The surface this binder covered was a short helix and the loops on either side of it, on a bacterial DJ-1 family protein. The helix offered mostly small or nonpolar side chains, while the loops supplied polar groups and an aromatic ring. The binder was a helical miniprotein of 78 residues.

The target sequence was: MKGVSSVAEKKVLMVIPTGGFRDEEYQWFRRACEARGFKVTVASTHLGVIRGLEGVAVKPDLLLDDVKYYDYDAIVFIGGEGARQYFDHEKALKLAKDAKYKVLGATGNASVILANAGVLEGKRATSPSEVAGFLVAKGADYTGRPMEIDDKLVTTDGSLSVEYFANALIELLRG

The starting binder was: MSKKSARTLAQIYAQSLKDYSDPKVRKKSQKLIKEFLKDHYGLTEKEVSKVSPDMFEAFNRAFGEYYLAYMAEVRRRQ

Modelled complex:
């Protein structure tokens, strides 16, 4: 099989907080990627079992400190109340900044991570209503749409199913 | 959220129920949104000056929704 025809496996890094991530966003996004043959790596600041808002248990594959951005084709920050862990987190902000030219995504309030990393300046972006002002303060062209795509950058306000977000990212990875 | 910011947000919500294509509604909404951005989010006048008409329209909808979420949370705590 190998050597007859091969399609390079796309690698996706999912960054989740140590607690309070949105369970369905994690589950659906991972499922959608794996269904299309993409390899998913989950990073957080702990390797022990962590839980989303609804109790879904995840054991991360990699410490955020050990992430090499260039190993991945896409980097995605998953939202939820716990995403605020990363709003001022030096390593998370550096990762988002280093991944500026990768396929880069944030669901819900995780878009604040991208804003604080300085990668939204002049970019069309969206977010949940309660954090919209933070994006604009960091130079984003805030649209308030349910999802925004600007080049390789995808943000959501959390109102759409995560399937739409995942499909947008997957199409960017194929193109 | 401060009481002042909450009152401004309530006024934005009231305006968001109106027809934004009406110039009087837009003018009042934009004034309130500028106040909220400065008061609640700490934007400078320079940063507020960069908010485009399209962004004001987006904020009009978004901050109306924010008010409803805020009030739901306030009622939940009572």

All the structures and binding changes here came from a model's predictions, and none was measured.

Let me walk you across the starting interface. Binder Y41, in helix 2, hydrogen-bonded to the backbone of target E130 and lay against G133 and F134. Nearby, binder loop residue L43 rested on target A137. Binder helix 4 supplied the rest: M55 met target V136, A58 met Y142 and T143, F59 met A132, V136 and Y142, A62 met S129 and Y142, and Y66 met E130. Every swap was in the binder, and each variant was built on and compared with the best design so far, which I'll call the reference.

With L43->F, predicted affinity sank far below that of the starting design. Leucine had sat against target A137, but with phenylalanine the binder could not be placed with confidence. A rigid ring may have been too bulky for the space between this loop and the target helix.

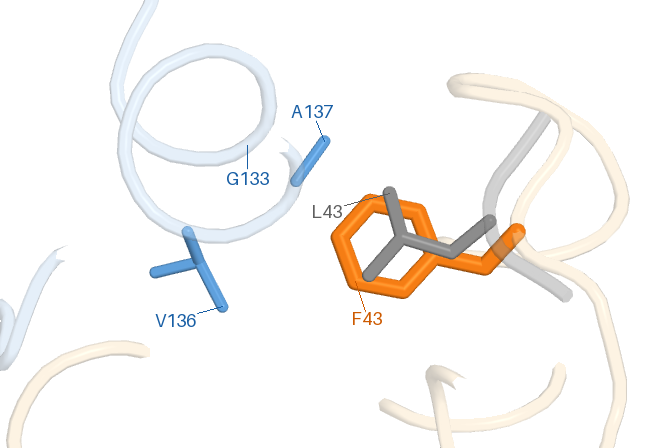
L43->F near target G133, V136 and A137, with the old side chain in gray, the new one in orange and target residues in blue. Dashes in these pictures mark polar contacts in a single prediction; some don't hold up in repeat predictions, and the text doesn't count them.

For F59->L, the computed verdict was strongly beneficial, and this variant became the reference. In the middle of the helix 4 contact face, leucine still lay against target V136 and Y142 but gave up A132. So less contact went with a better result. Perhaps the smaller side chain let the helix settle more comfortably while still covering the nonpolar patch.

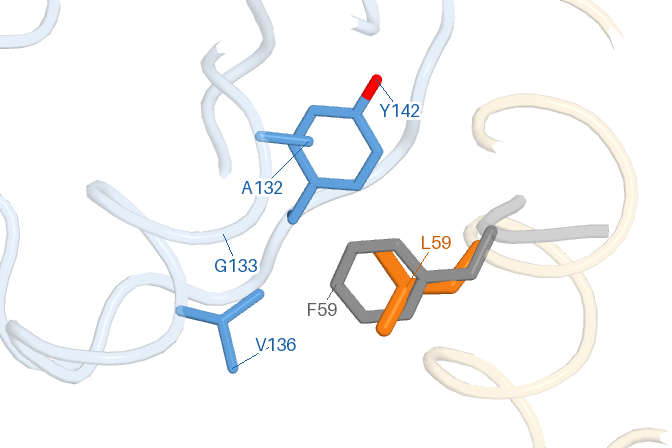
F59->L beside target A132, G133, V136 and Y142.

Y66->M yielded a binder predicted to grip less firmly than the reference. The tyrosine, farther along helix 4, had covered target S129 and E130, whereas methionine only grazed S129. Binder E65 picked up a hydrogen bond to S129, but that apparently did not make up for losing a broad ring against the target loop. Tyrosine stayed.

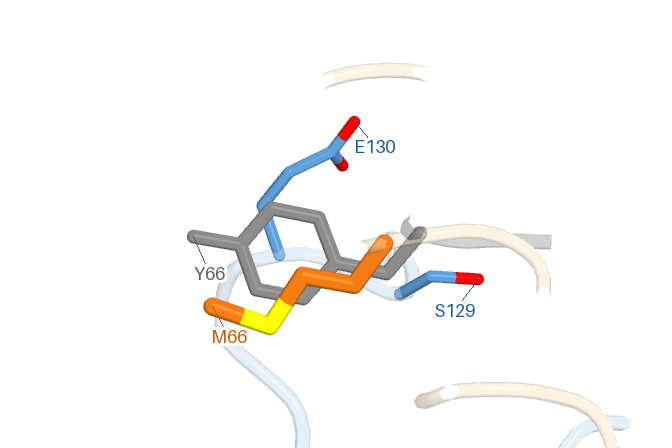
Y66->M beside target S129 and E130.

The binder with L43->Y was expected to bind far less avidly than the reference. In place of leucine's contact with target A137, there was no reliable binding arrangement at all. Tyrosine behaved as phenylalanine had, which suggested that this loop position had little room for an aromatic ring.

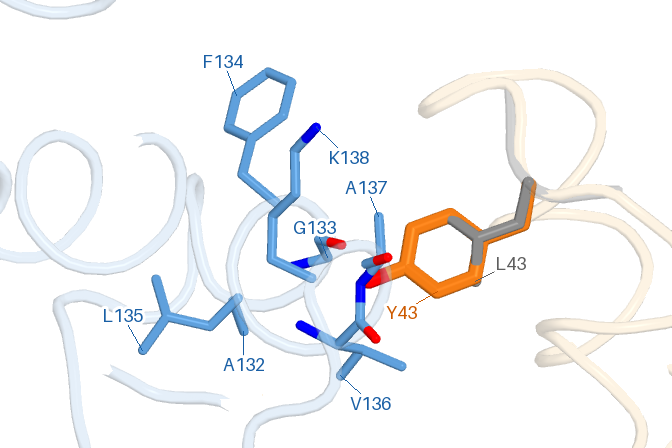
L43->Y laid onto the earlier design's pose, with target residues A132 through K138.

With E65->H, predicted affinity rose above the reference, and the histidine was carried forward. This helix 4 position only brushed target S129, both before and after the swap. A negative charge was removed, but the contacts themselves did not explain the gain.

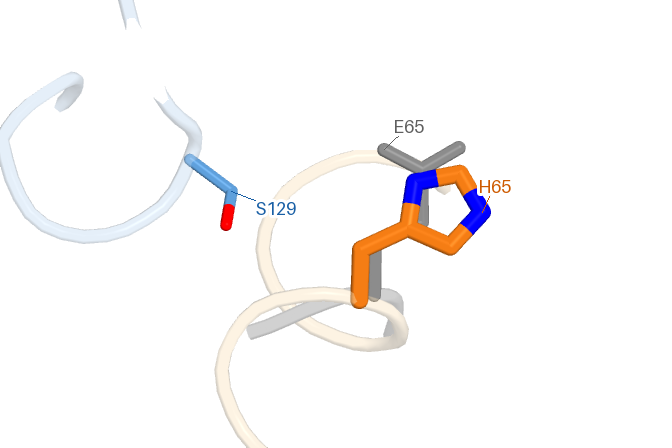
E65->H next to target S129.

The modelled verdict on Y41->I was severely detrimental. Tyrosine had both covered target G133 and F134 and bonded to the E130 backbone; with isoleucine, no dependable complex emerged. Glycine leaves a flat spot on a helix that suits a ring, and a short, branched side chain without a hydroxyl was probably a poor substitute.

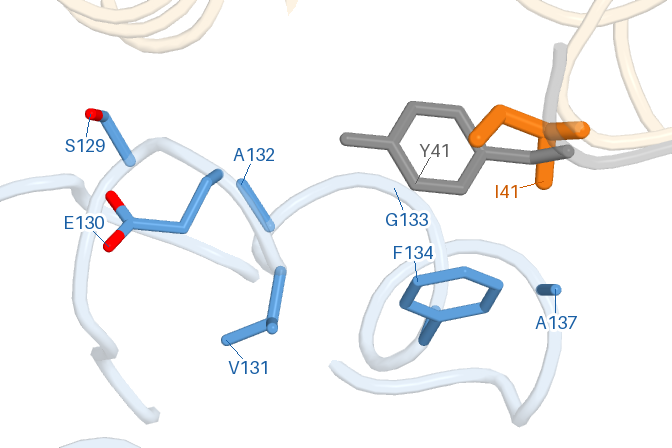
Y41->I with target S129 through F134 and A137.

H65->D + Y66->F gave a binder modelled to hold the target less firmly than the reference. Aspartate skimmed target S129 as histidine had. Phenylalanine kept the packing against S129 and E130, as well as the hydrogen bond that the binder backbone at position 66 made to S129 in the reference. The contacts therefore offered no explanation, and the cost could have come from the new charge, the missing hydroxyl or both.

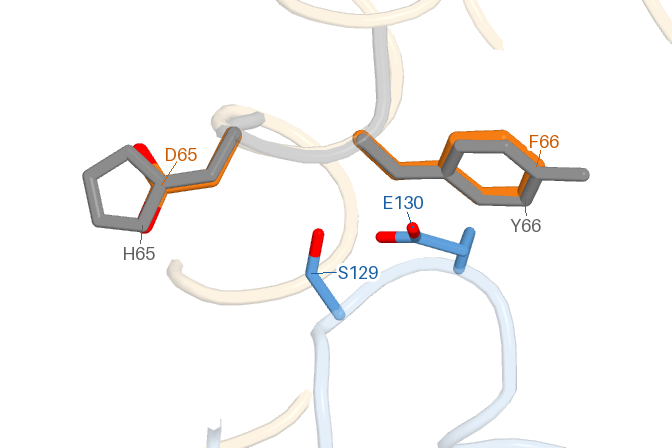
H65->D + Y66->F beside target S129 and E130.

The variant with Y41->N + F63->Y was expected to bind much less avidly than the reference, and its position on the target was uncertain. Binder F63, in helix 4, had made only glancing contact with target S129, A132 and G133. Asparagine can form hydrogen bonds, but it was probably too short to replace Y41 at the target's E130 backbone. Because the swaps came together, I can't divide the blame.

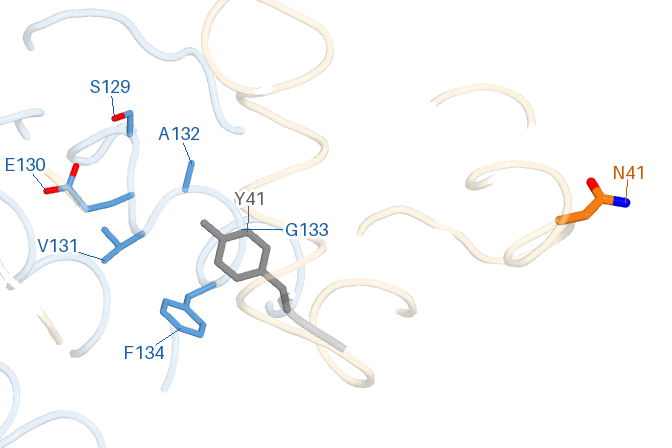
Y41->N laid onto the earlier design's pose, with target S129 through F134.

With L43->E, predicted affinity fell far below the reference, and the binder found no convincing placement. Bulk was a less likely problem here. Leucine's partner, target A137, offers a methyl group that cannot compensate a charge. Taken with the aromatic swaps, this suggested that the position needed both moderate size and nonpolar character.

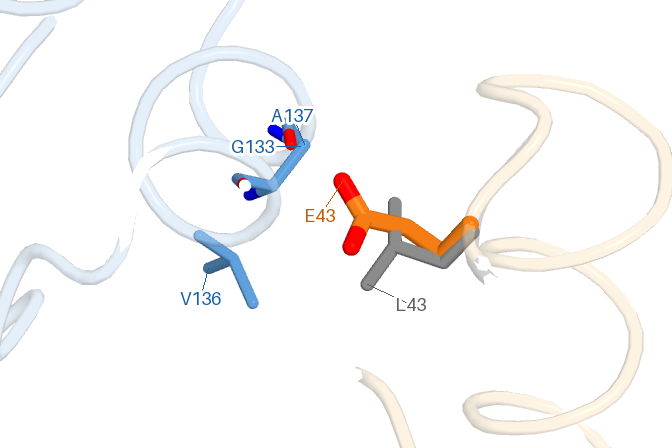
L43->E laid onto the earlier design's pose, near target G133, V136 and A137.

For E47->Q + D54->R, the computed verdict was beneficial, and both swaps entered the reference. In helix 3, glutamate had hardly reached target A137, while glutamine hydrogen-bonded to its backbone; an amide can donate a hydrogen bond where a carboxylate cannot. In helix 4, aspartate had no consistent partner, while arginine formed a salt bridge with target D141, although it also approached the positive charge of target R124. Either new interaction could have helped, and neither swap was tested alone.

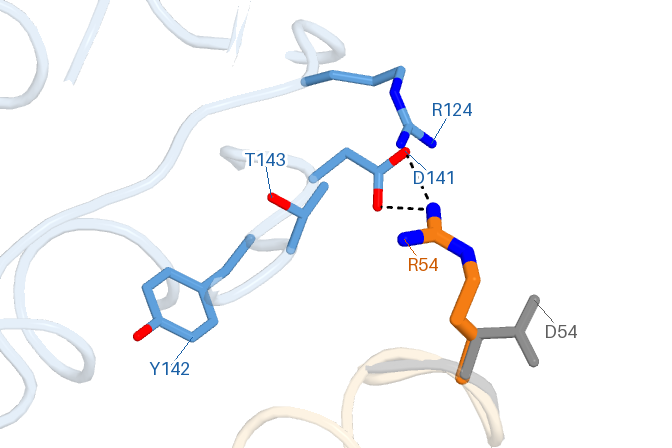
D54->R among target R124, D141, Y142 and T143.

Y41->L produced a binder predicted to grip far less firmly than the reference. Leucine still lay against target G133 and F134, but the hydrogen bond to the E130 backbone was gone, and binder M55 also lost its packing with target Y142. Nonpolar coverage alone thus seemed insufficient. The tyrosine may have helped set the position of the whole binder.

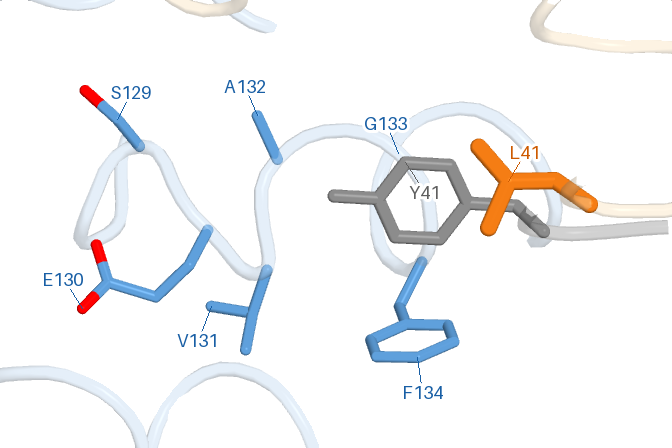
Y41->L with target S129 through F134.

The binder carrying R54->V + H65->Y was expected to bind far less avidly than the reference. Valine made no lasting contact with the target, so the salt bridge to D141 disappeared, and binder M55 again came away from target Y142. Tyrosine at 65 merely brushed target S129, like histidine. The lost bridge was a plausible cause, though the larger ring at 65 could also have contributed.

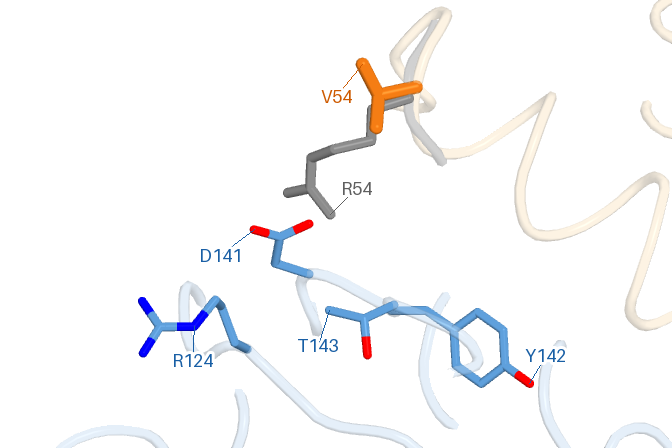
R54->V among target R124, D141, Y142 and T143.

With Y41->E, computed affinity dropped far below the reference, leaving no trustworthy complex to inspect. Glutamate lacked the ring that had covered target G133 and F134, and it could not donate a hydrogen bond as the hydroxyl could. Its negative charge may also have been unwelcome beside target E130.

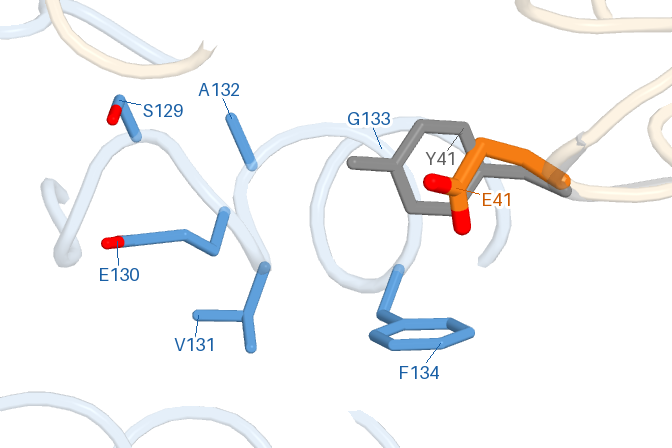
Y41->E laid onto the earlier design's pose, with target S129 through F134.

The predicted effect of A62->M + Y66->R was strongly detrimental, and the binder had no well-defined seat on the target. Alanine had fitted against target S129 and Y142, where a long methionine might have pushed helix 4 away. Arginine replaced the ring over target S129 and E130 with a flexible, charged chain. Either change might have been enough.

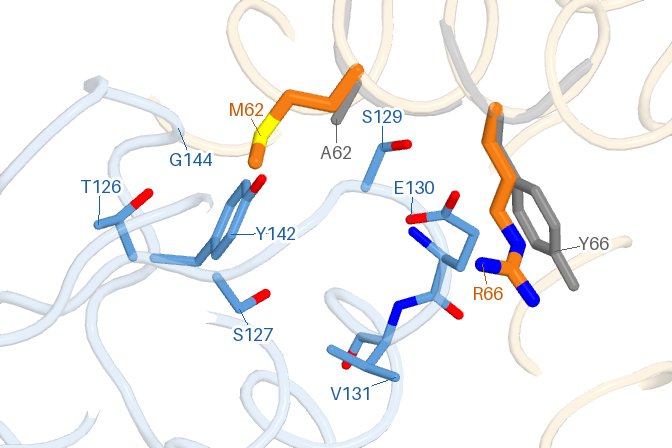
A62->M + Y66->R laid onto the earlier design's pose, near target S129, E130, Y142 and G144.

V51->I + M55->Q yielded a binder modelled to hold on much less firmly than the reference. Isoleucine, in a binder loop, turned a marginal contact with target V136 into real packing. Glutamine exchanged methionine's packing against target D141 and Y142 for a hydrogen bond to the A140 backbone, and binder Y66 lost its packing with target S129. Notice that the new contacts looked attractive, yet apparently did not repay what was lost.

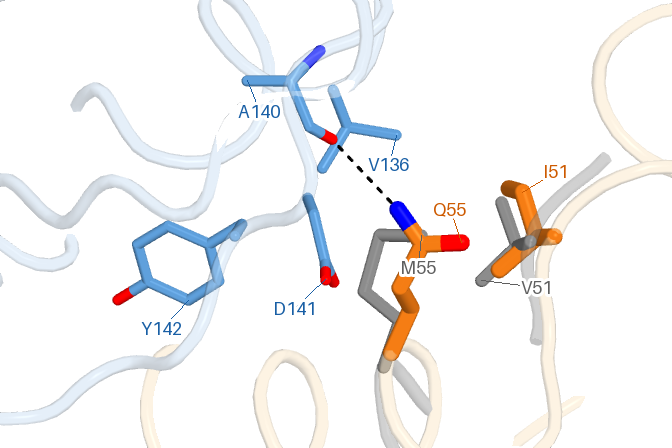
V51->I + M55->Q beside target V136, A140, D141 and Y142.

With R54->L + A62->L, the binder was expected to bind far less avidly than the reference, and it could not be positioned reliably. Leucine at 54 had no charge with which to pair with target D141. At 62, it put extra bulk where alanine had nestled against target S129 and Y142. Crowding was a reasonable guess, but its effect could not be separated from the loss of arginine.

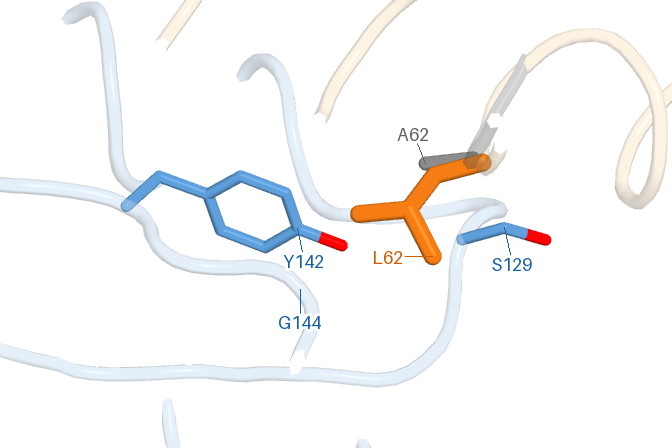
A62->L laid onto the earlier design's pose, near target S129, Y142 and G144.

Predicted affinity for Y66->I sank far below the reference. Isoleucine still lay against target S129 and E130, but the hydrogen bond from the binder backbone to S129 was lost. A side chain that branches so close to the backbone may have shifted this part of helix 4. Like methionine earlier, it suggested that being nonpolar was not enough to replace the ring.

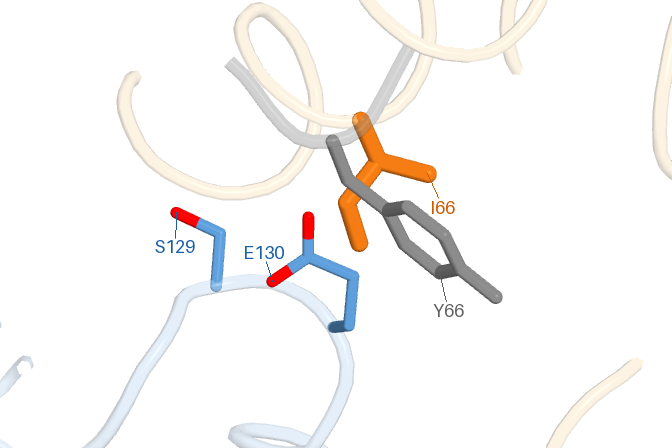
Y66->I beside target S129 and E130.

For Q15->E + M55->Q, the computed verdict was heavily detrimental. Position 15, in binder helix 1, had no stable contact with the target in either form. Glutamine at 55 again traded packing against target D141 and Y142 for a bond to the A140 backbone. Its presence in both of these poorly ranked pairs made it the likelier culprit, although it was never tried alone.

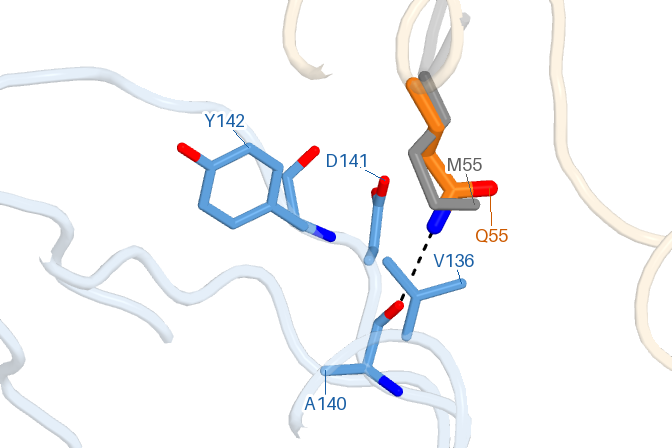
M55->Q beside target V136, A140, D141 and Y142.

The best design overall therefore carried F59->L + E65->H + E47->Q + D54->R. It was predicted to bind far better than the starting design, and its interface was modelled with confidence.

Its sequence was: MSKKSARTLAQIYAQSLKDYSDPKVRKKSQKLIKEFLKDHYGLTEKQVSKVSPRMFEALNRAFGHYYLAYMAEVRRRQ

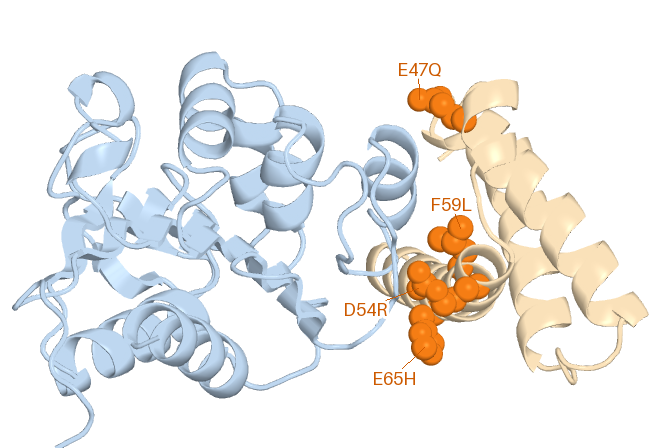
The whole final complex, with the target in pale blue, the binder in pale orange and the side chains that differ from the start as orange spheres.

So what did this target want from a binder? Along the target helix, the predictions favored tyrosine at binder position 41, covering G133 and F134 while bonding to the E130 backbone, and leucine at 43 against V136 and A137. Around target Y142 they favored a nonpolar face on helix 4, with methionine at 55, leucine in preference to phenylalanine at 59, and alanine at 62. The evidence for 55 and 62 came only from paired swaps, and binder A58, on the same face, was never varied. Tyrosine was preferred at 66, over target S129 and E130.

At the edges, the predictions favored glutamine at 47 together with arginine at 54, reaching the target's A137 backbone and D141, and histidine at 65 for reasons the contacts did not reveal. They argued against rings or a negative charge at 43, against aliphatic or acidic replacements for Y41, and against giving up the ring at 66. More tentatively, they also disfavored bulk at 62, a polar side chain at 55, and nonpolar replacements for the arginine at 54.